Nanobody substitutions against the FMN reductase NtaB

The nanobody covers a mixed surface on NtaB, an FMN reductase (NADH) from Vibrionaceae. Helices, strands and loops meet here, setting methionine, leucine and phenylalanine side chains among polar and charged ones. All structures and binding effects below are computed predictions, with no experimental measurements behind them.

Target sequence: MSKDYKNALSCFATGVAVITTRHNNVDYGLTCSSFNSVSINPALVLWSLNHGSSTKAPIVESNGYTVSILAADQADLAMKFCLGDHEQRFEGVPVVRAPSGRAIIEGAIAWFDCELHESIPAGDHDIMLGHVQKYASKTGEGLVFERSRFGVVQHLVTS

Starting nanobody: QVQLVESGGGLVQAGGSLRLSCAASGSINDDQLSGWYRQAPGKQRELVAAILGTTNFLYADSVKGRFTISRDNAKNTVYLQMNSLKPGDTAVYYCNLRDVADFEGDGYWGQGTQVTVSS

Numbering runs sequentially along each chain and follows no antibody scheme. Substitutions are always in the binder, and each mutant is made from and compared with the working design, the best so far.

1. What do N56Y, D102G and D106E do together? Predicted binding stays about the same. In CDR2, Asn56 touches only the target's Met79, whereas tyrosine also reaches Ala75 and Phe150 and hydrogen-bonds to Asp76. In CDR3, glycine gives up Asp102's hydrogen bond to the target's Asn50, and position 106 hardly engages as either acid. Gains and losses may cancel, and the start remains the working design.

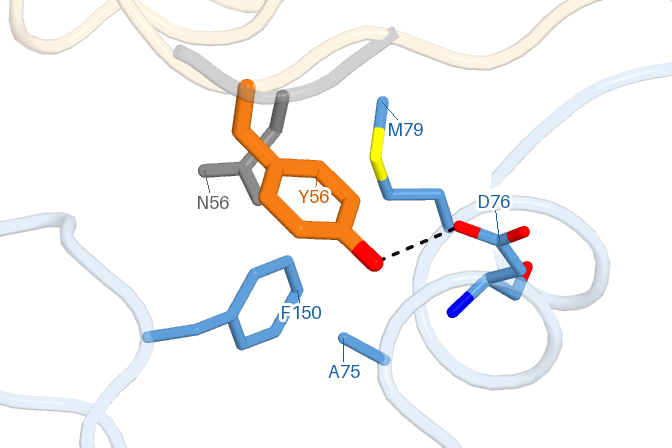
N56Y beside the target's Ala75, Asp76, Met79 and Phe150, with the old side chain gray, the new one orange and target residues blue. Throughout, dashed lines are the polar contacts of just the one model drawn; only those that persist from model to model count as bonds in the text.

2. How does N56W fare alone? It too is predicted to leave binding much as it is. Tryptophan adds contact with the target's Ala75 and Phe150 and a hydrogen bond to Asp76, while the binder's Ala101 leaves the target's Lys6. These contacts do not explain why the broader fit earns nothing, and the mutant is set aside.

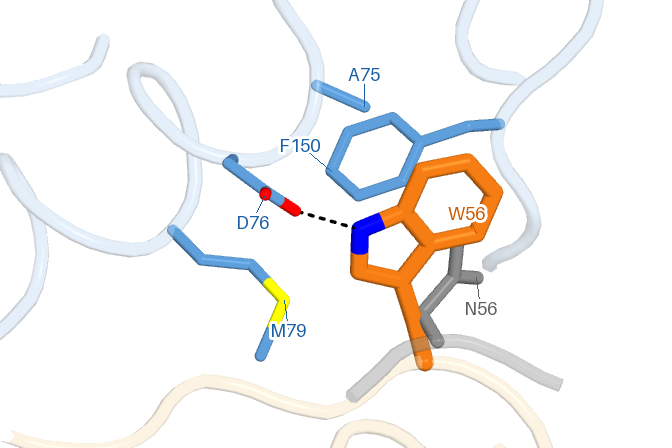
N56W with the target's Ala75, Asp76, Met79 and Phe150.

3. What follows from L33K, R98E and F103N? This mutant is predicted to bind worse and is dropped. Lysine at 33, in CDR1, loses the target's Met79. In CDR3, glutamate forfeits Arg98's hydrogen bond to the backbone of the target's Cys82. Asparagine exchanges Phe103's packing on the target's Thr31, Ser33, Cys82 and Phe145 for contacts with Cys32 and Ser48. Lost nonpolar contact is a plausible cause, though no single substitution can be blamed.

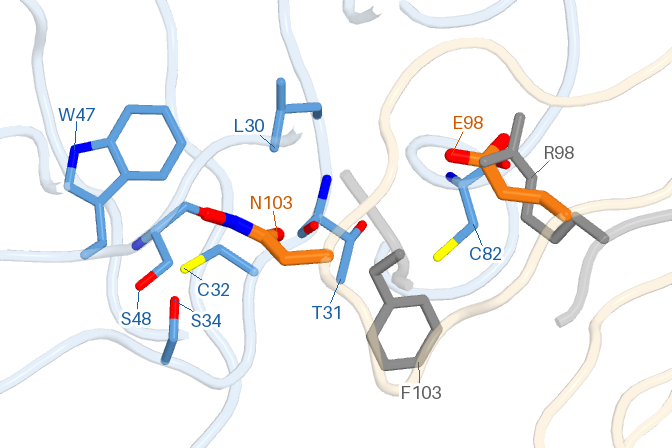
F103N and R98E among target residues including Thr31, Cys32, Ser48 and Cys82.

4. And N56Y combined with V100P and F103R? The prediction is essentially unchanged, so the working design stands. Tyr56 again spreads over the target's Ala75, Met79 and Phe150. Proline keeps Val100's contact with the target's Phe145 but not Ser148, and Arg103 finds no lasting partner. A gain in CDR2 may be masking a loss in CDR3.

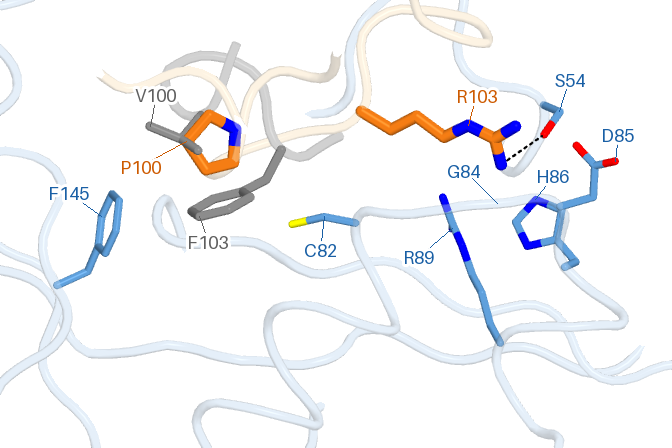
F103R and V100P with target residues including Cys82, Asp85, Arg89 and Phe145.

5. What does the charge reversal E104K do? It makes no appreciable difference to predicted binding and is not kept. Glu104 in CDR3 lies against the target's Leu30, Trp47 and Leu49 and hydrogen-bonds to Ser34, while lysine only grazes Asn50 and His125. Perhaps holding an acid among nonpolar residues costs about as much as its contacts return.

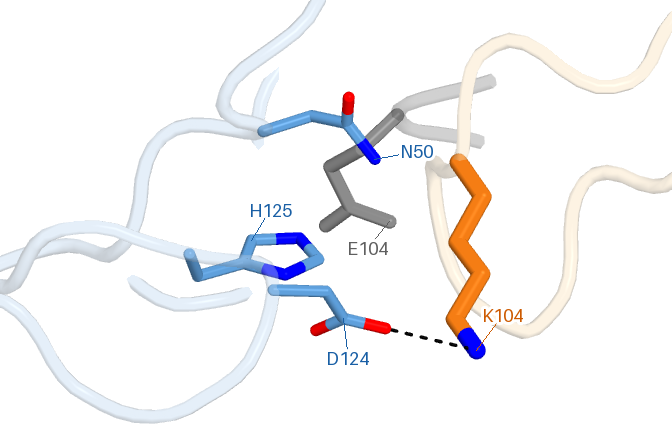
E104K near the target's Asn50, Asp124 and His125, with the old binder superimposed on the new pose.

6. What happens with L33R? The nanobody is predicted to bind worse, and leucine stays. Leu33 nestles against the target's Met79, Cys82 and Leu83, but arginine retains only Met79. The pose shifts, the binder's Tyr37 loses the target's Gly84, and the binder's Asp61 approaches the like-charged Glu91 of the target. A long, charged side chain appears ill suited to this hydrophobic patch.

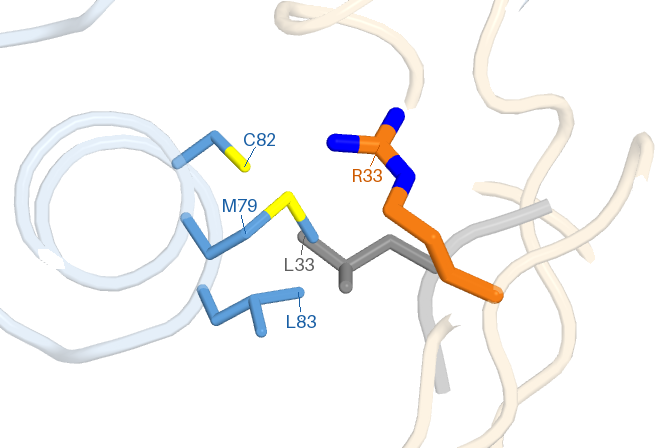
L33R with the target's Met79, Cys82 and Leu83.

7. What about N56Y by itself? This mutant is predicted to bind better and becomes the working design. Where asparagine meets only the target's Met79, the ring also covers Ala75 and Phe150, and the residue hydrogen-bonds to both the side chain and backbone of Asp76. Tyrosine seems to match this partly polar site more closely than tryptophan does. The result also suggests that its companions in mutants 1 and 4 offset its benefit.

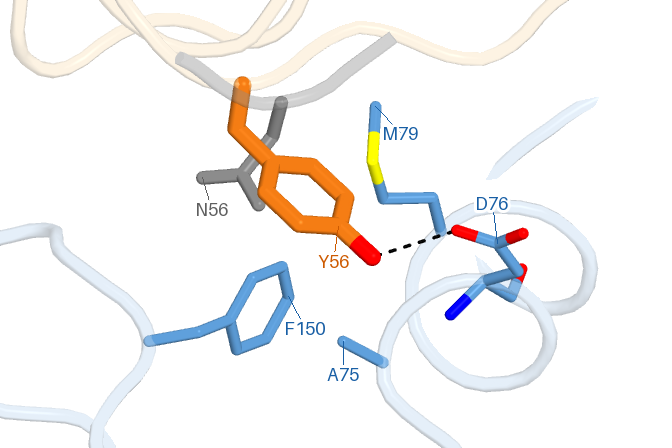
N56Y with the target's Ala75, Asp76, Met79 and Phe150.

8. How does Y56K compare? The two designs are predicted to bind about equally, and tyrosine is retained. Lysine loses the target's Ala75 and Phe150, but still rests on Met79 and forms a salt bridge with Asp76. The charge pair may make up for the missing ring.

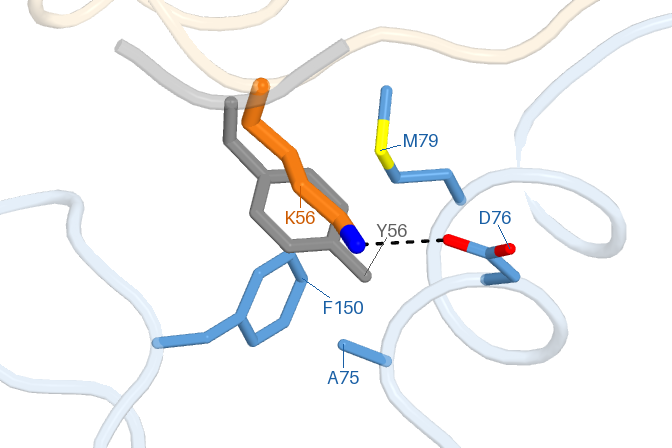
Y56K with the target's Ala75, Asp76, Met79 and Phe150.

9. What is the effect of L58P? Worse binding is predicted, so it is discarded. Leu58 in CDR2 leans on the target's Asp76 and Met79, and proline holds neither. The binder's Asp31 also loses its hydrogen bond to the target's Ser148. Proline's shorter reach and constrained backbone could both contribute.

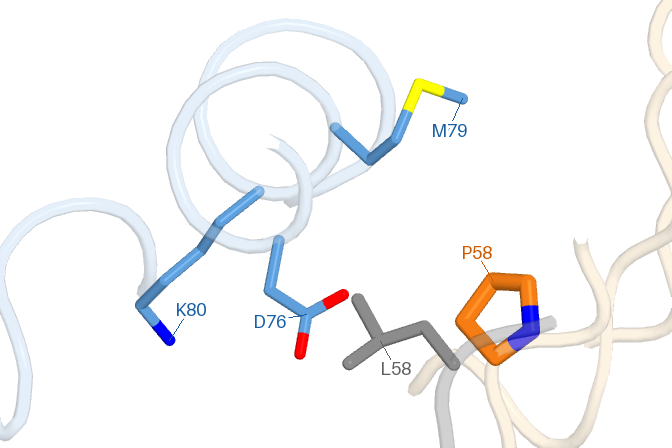
L58P with the target's Asp76, Met79 and Lys80.

10. Where do L52K, D102F and F103R lead? They give a mutant predicted to bind worse, which is not carried forward. Lysine at 52, in CDR2, trades the target's Phe150 for Met79 and a hydrogen bond to the Ser148 backbone. Phenylalanine loses Asp102's hydrogen bonds to the target's Asn50 and His125, and Arg103 touches His125 in place of the patch around Cys82 and Phe145. The pose also shifts, leaving the individual effects unresolved.

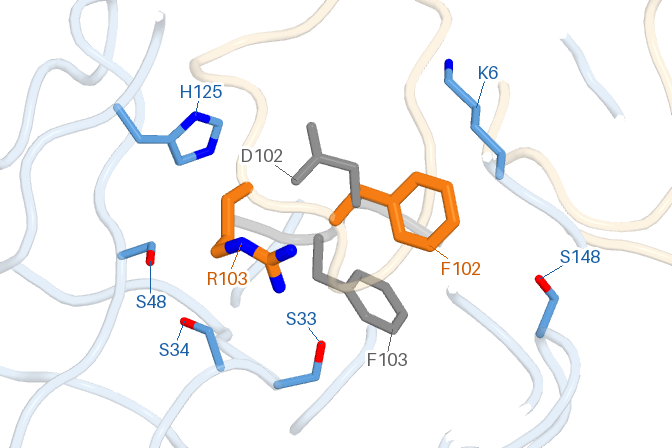
F103R and D102F near target residues including Lys6, Ser33 and His125, with the old binder superimposed on the new pose.

11. What comes of the conservative set D31E, L52I and V100I? The mutant is predicted to bind worse and is left behind. Glutamate still touches the target's Ser148 but lacks Asp31's hydrogen bond to it. Ile52 adds the target's Met79 and Phe145 to Phe150, and Ile100 keeps valine's partners. The binder's Glu104 loses backbone hydrogen bonds with the target's Ser33 and Ser34, so polar losses may outweigh the extra packing.

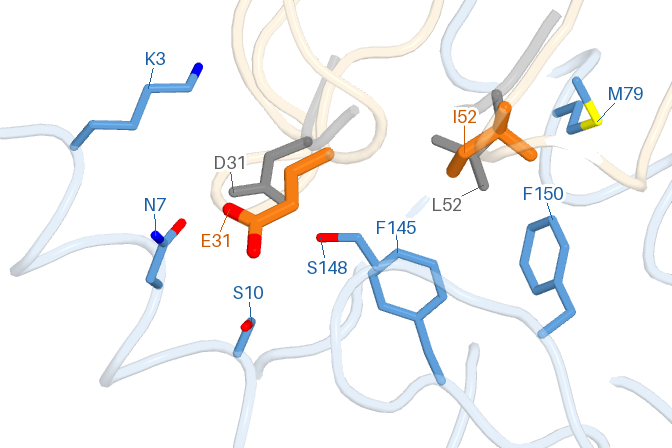
L52I and D31E with target residues including Met79, Phe145, Ser148 and Phe150.

12. How does A50M turn out? Predicted binding holds level, and alanine stays. Methionine at this CDR2 position settles against the target's Met79 and Leu83, which alanine only brushes, while the binder's Asp106 loses the target's Ser53. There seems to be room for a larger side chain but little reward.

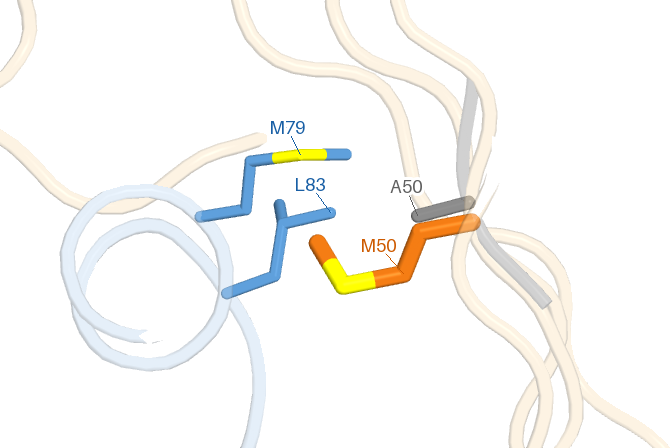
A50M with the target's Met79 and Leu83.

13. What results from D31G, L58M and V100L? No real change in binding is predicted, and none is adopted. Gly31 gives up the hydrogen bond to the target's Ser148, and Met58 keeps the target's Met79 but not Asp76. Leu100 leaves Ser148 and reaches the target's Thr31, Cys82 and Phe150 as well as Phe145, which may compensate.

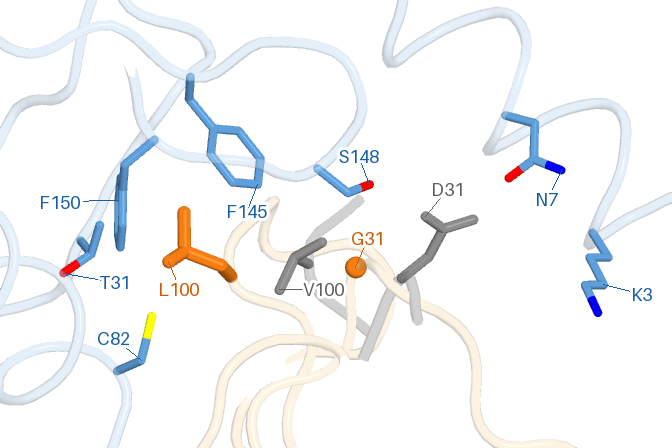
V100L and D31G with target residues including Thr31, Cys82, Phe145, Ser148 and Phe150.

14. What do V100P, A101F and E104G do to CDR3? The mutant is predicted to bind better, and the working design takes on all three. Ala101 touches only the target's Lys6, whereas phenylalanine sits among Thr31, Cys32, Ala78, Cys82, Phe145 and Phe150, largely the site that the binder's Phe103 held. Pro100 stays on the target's Phe145. Gly104 gives up glutamate's contacts, and the binder's Asp102 takes over hydrogen bonding to the target's Ser33 and Ser34. Proline and glycine may help the loop adopt this arrangement, but no substitution is tested alone.

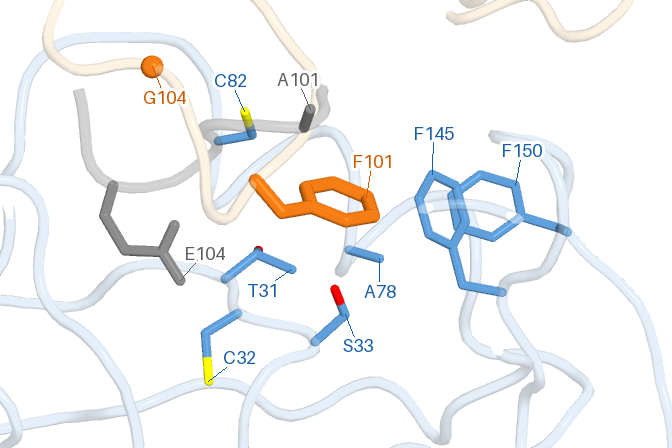
E104G and A101F with target residues including Thr31, Cys32, Cys82, Phe145 and Phe150, with the old binder superimposed on the new pose.

15. What about D102G, F103R and G105N in this loop? Together they are predicted to bind worse and are not kept. Glycine preserves a backbone hydrogen bond to the target's His125 but loses Asp102's bonds to Ser33 and Ser34. Arginine bonds to the target's Ser33, at the cost of Phe103's contacts with Leu9 and Asn50. Position 105 stays marginal either way, so the changes at 102 and 103 are the likelier causes.

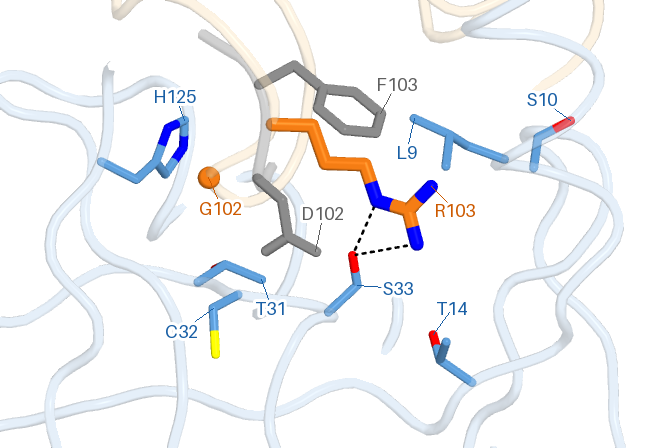
D102G and F103R with target residues including Leu9, Ser33 and His125.

The best design overall is mutant 14, carrying N56Y, V100P, A101F and E104G. It is predicted to bind far better than the start, with moderate confidence in the modelled interface.

Final nanobody: QVQLVESGGGLVQAGGSLRLSCAASGSINDDQLSGWYRQAPGKQRELVAAILGTTYFLYADSVKGRFTISRDNAKNTVYLQMNSLKPGDTAVYYCNLRDPFDFGGDGYWGQGTQVTVSS

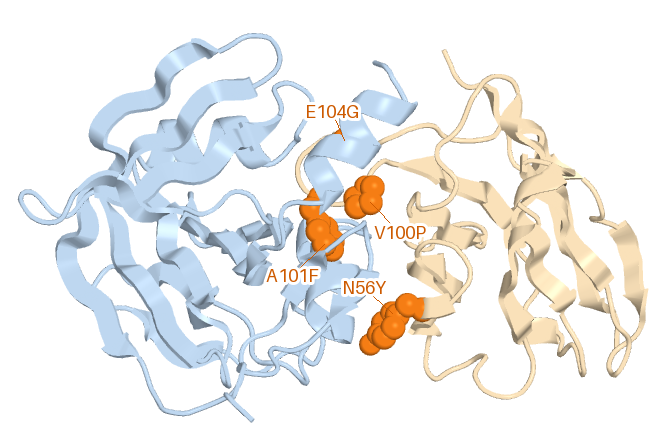
The whole final complex, with the target pale blue, the binder pale orange and side chains that differ from the start as orange spheres.

For this target, the predictions favor hydrophobic cover of its Met79, Cys82, Leu83, Phe145 and Phe150. The binder supplies this through leucines at 33, 52 and 58 and through Phe101, whose benefit is seen only together with Pro100 and Gly104. Position 56 favors a side chain that rests on the target's Met79 and engages Asp76, with tyrosine the choice and lysine comparable. Around this core, the favored design keeps Arg98 bonded to the target's Cys82 backbone, Asp102 to its Ser33 and Ser34, and Phe103 against its Leu9, though these positions were changed only in combinations.

The clearest things to avoid are arginine at 33 and proline at 58. Replacing binder residues 102 and 103 together is also disfavored in both sets tried, and extra packing alone, as with Trp56 or Met50, brings no predicted gain.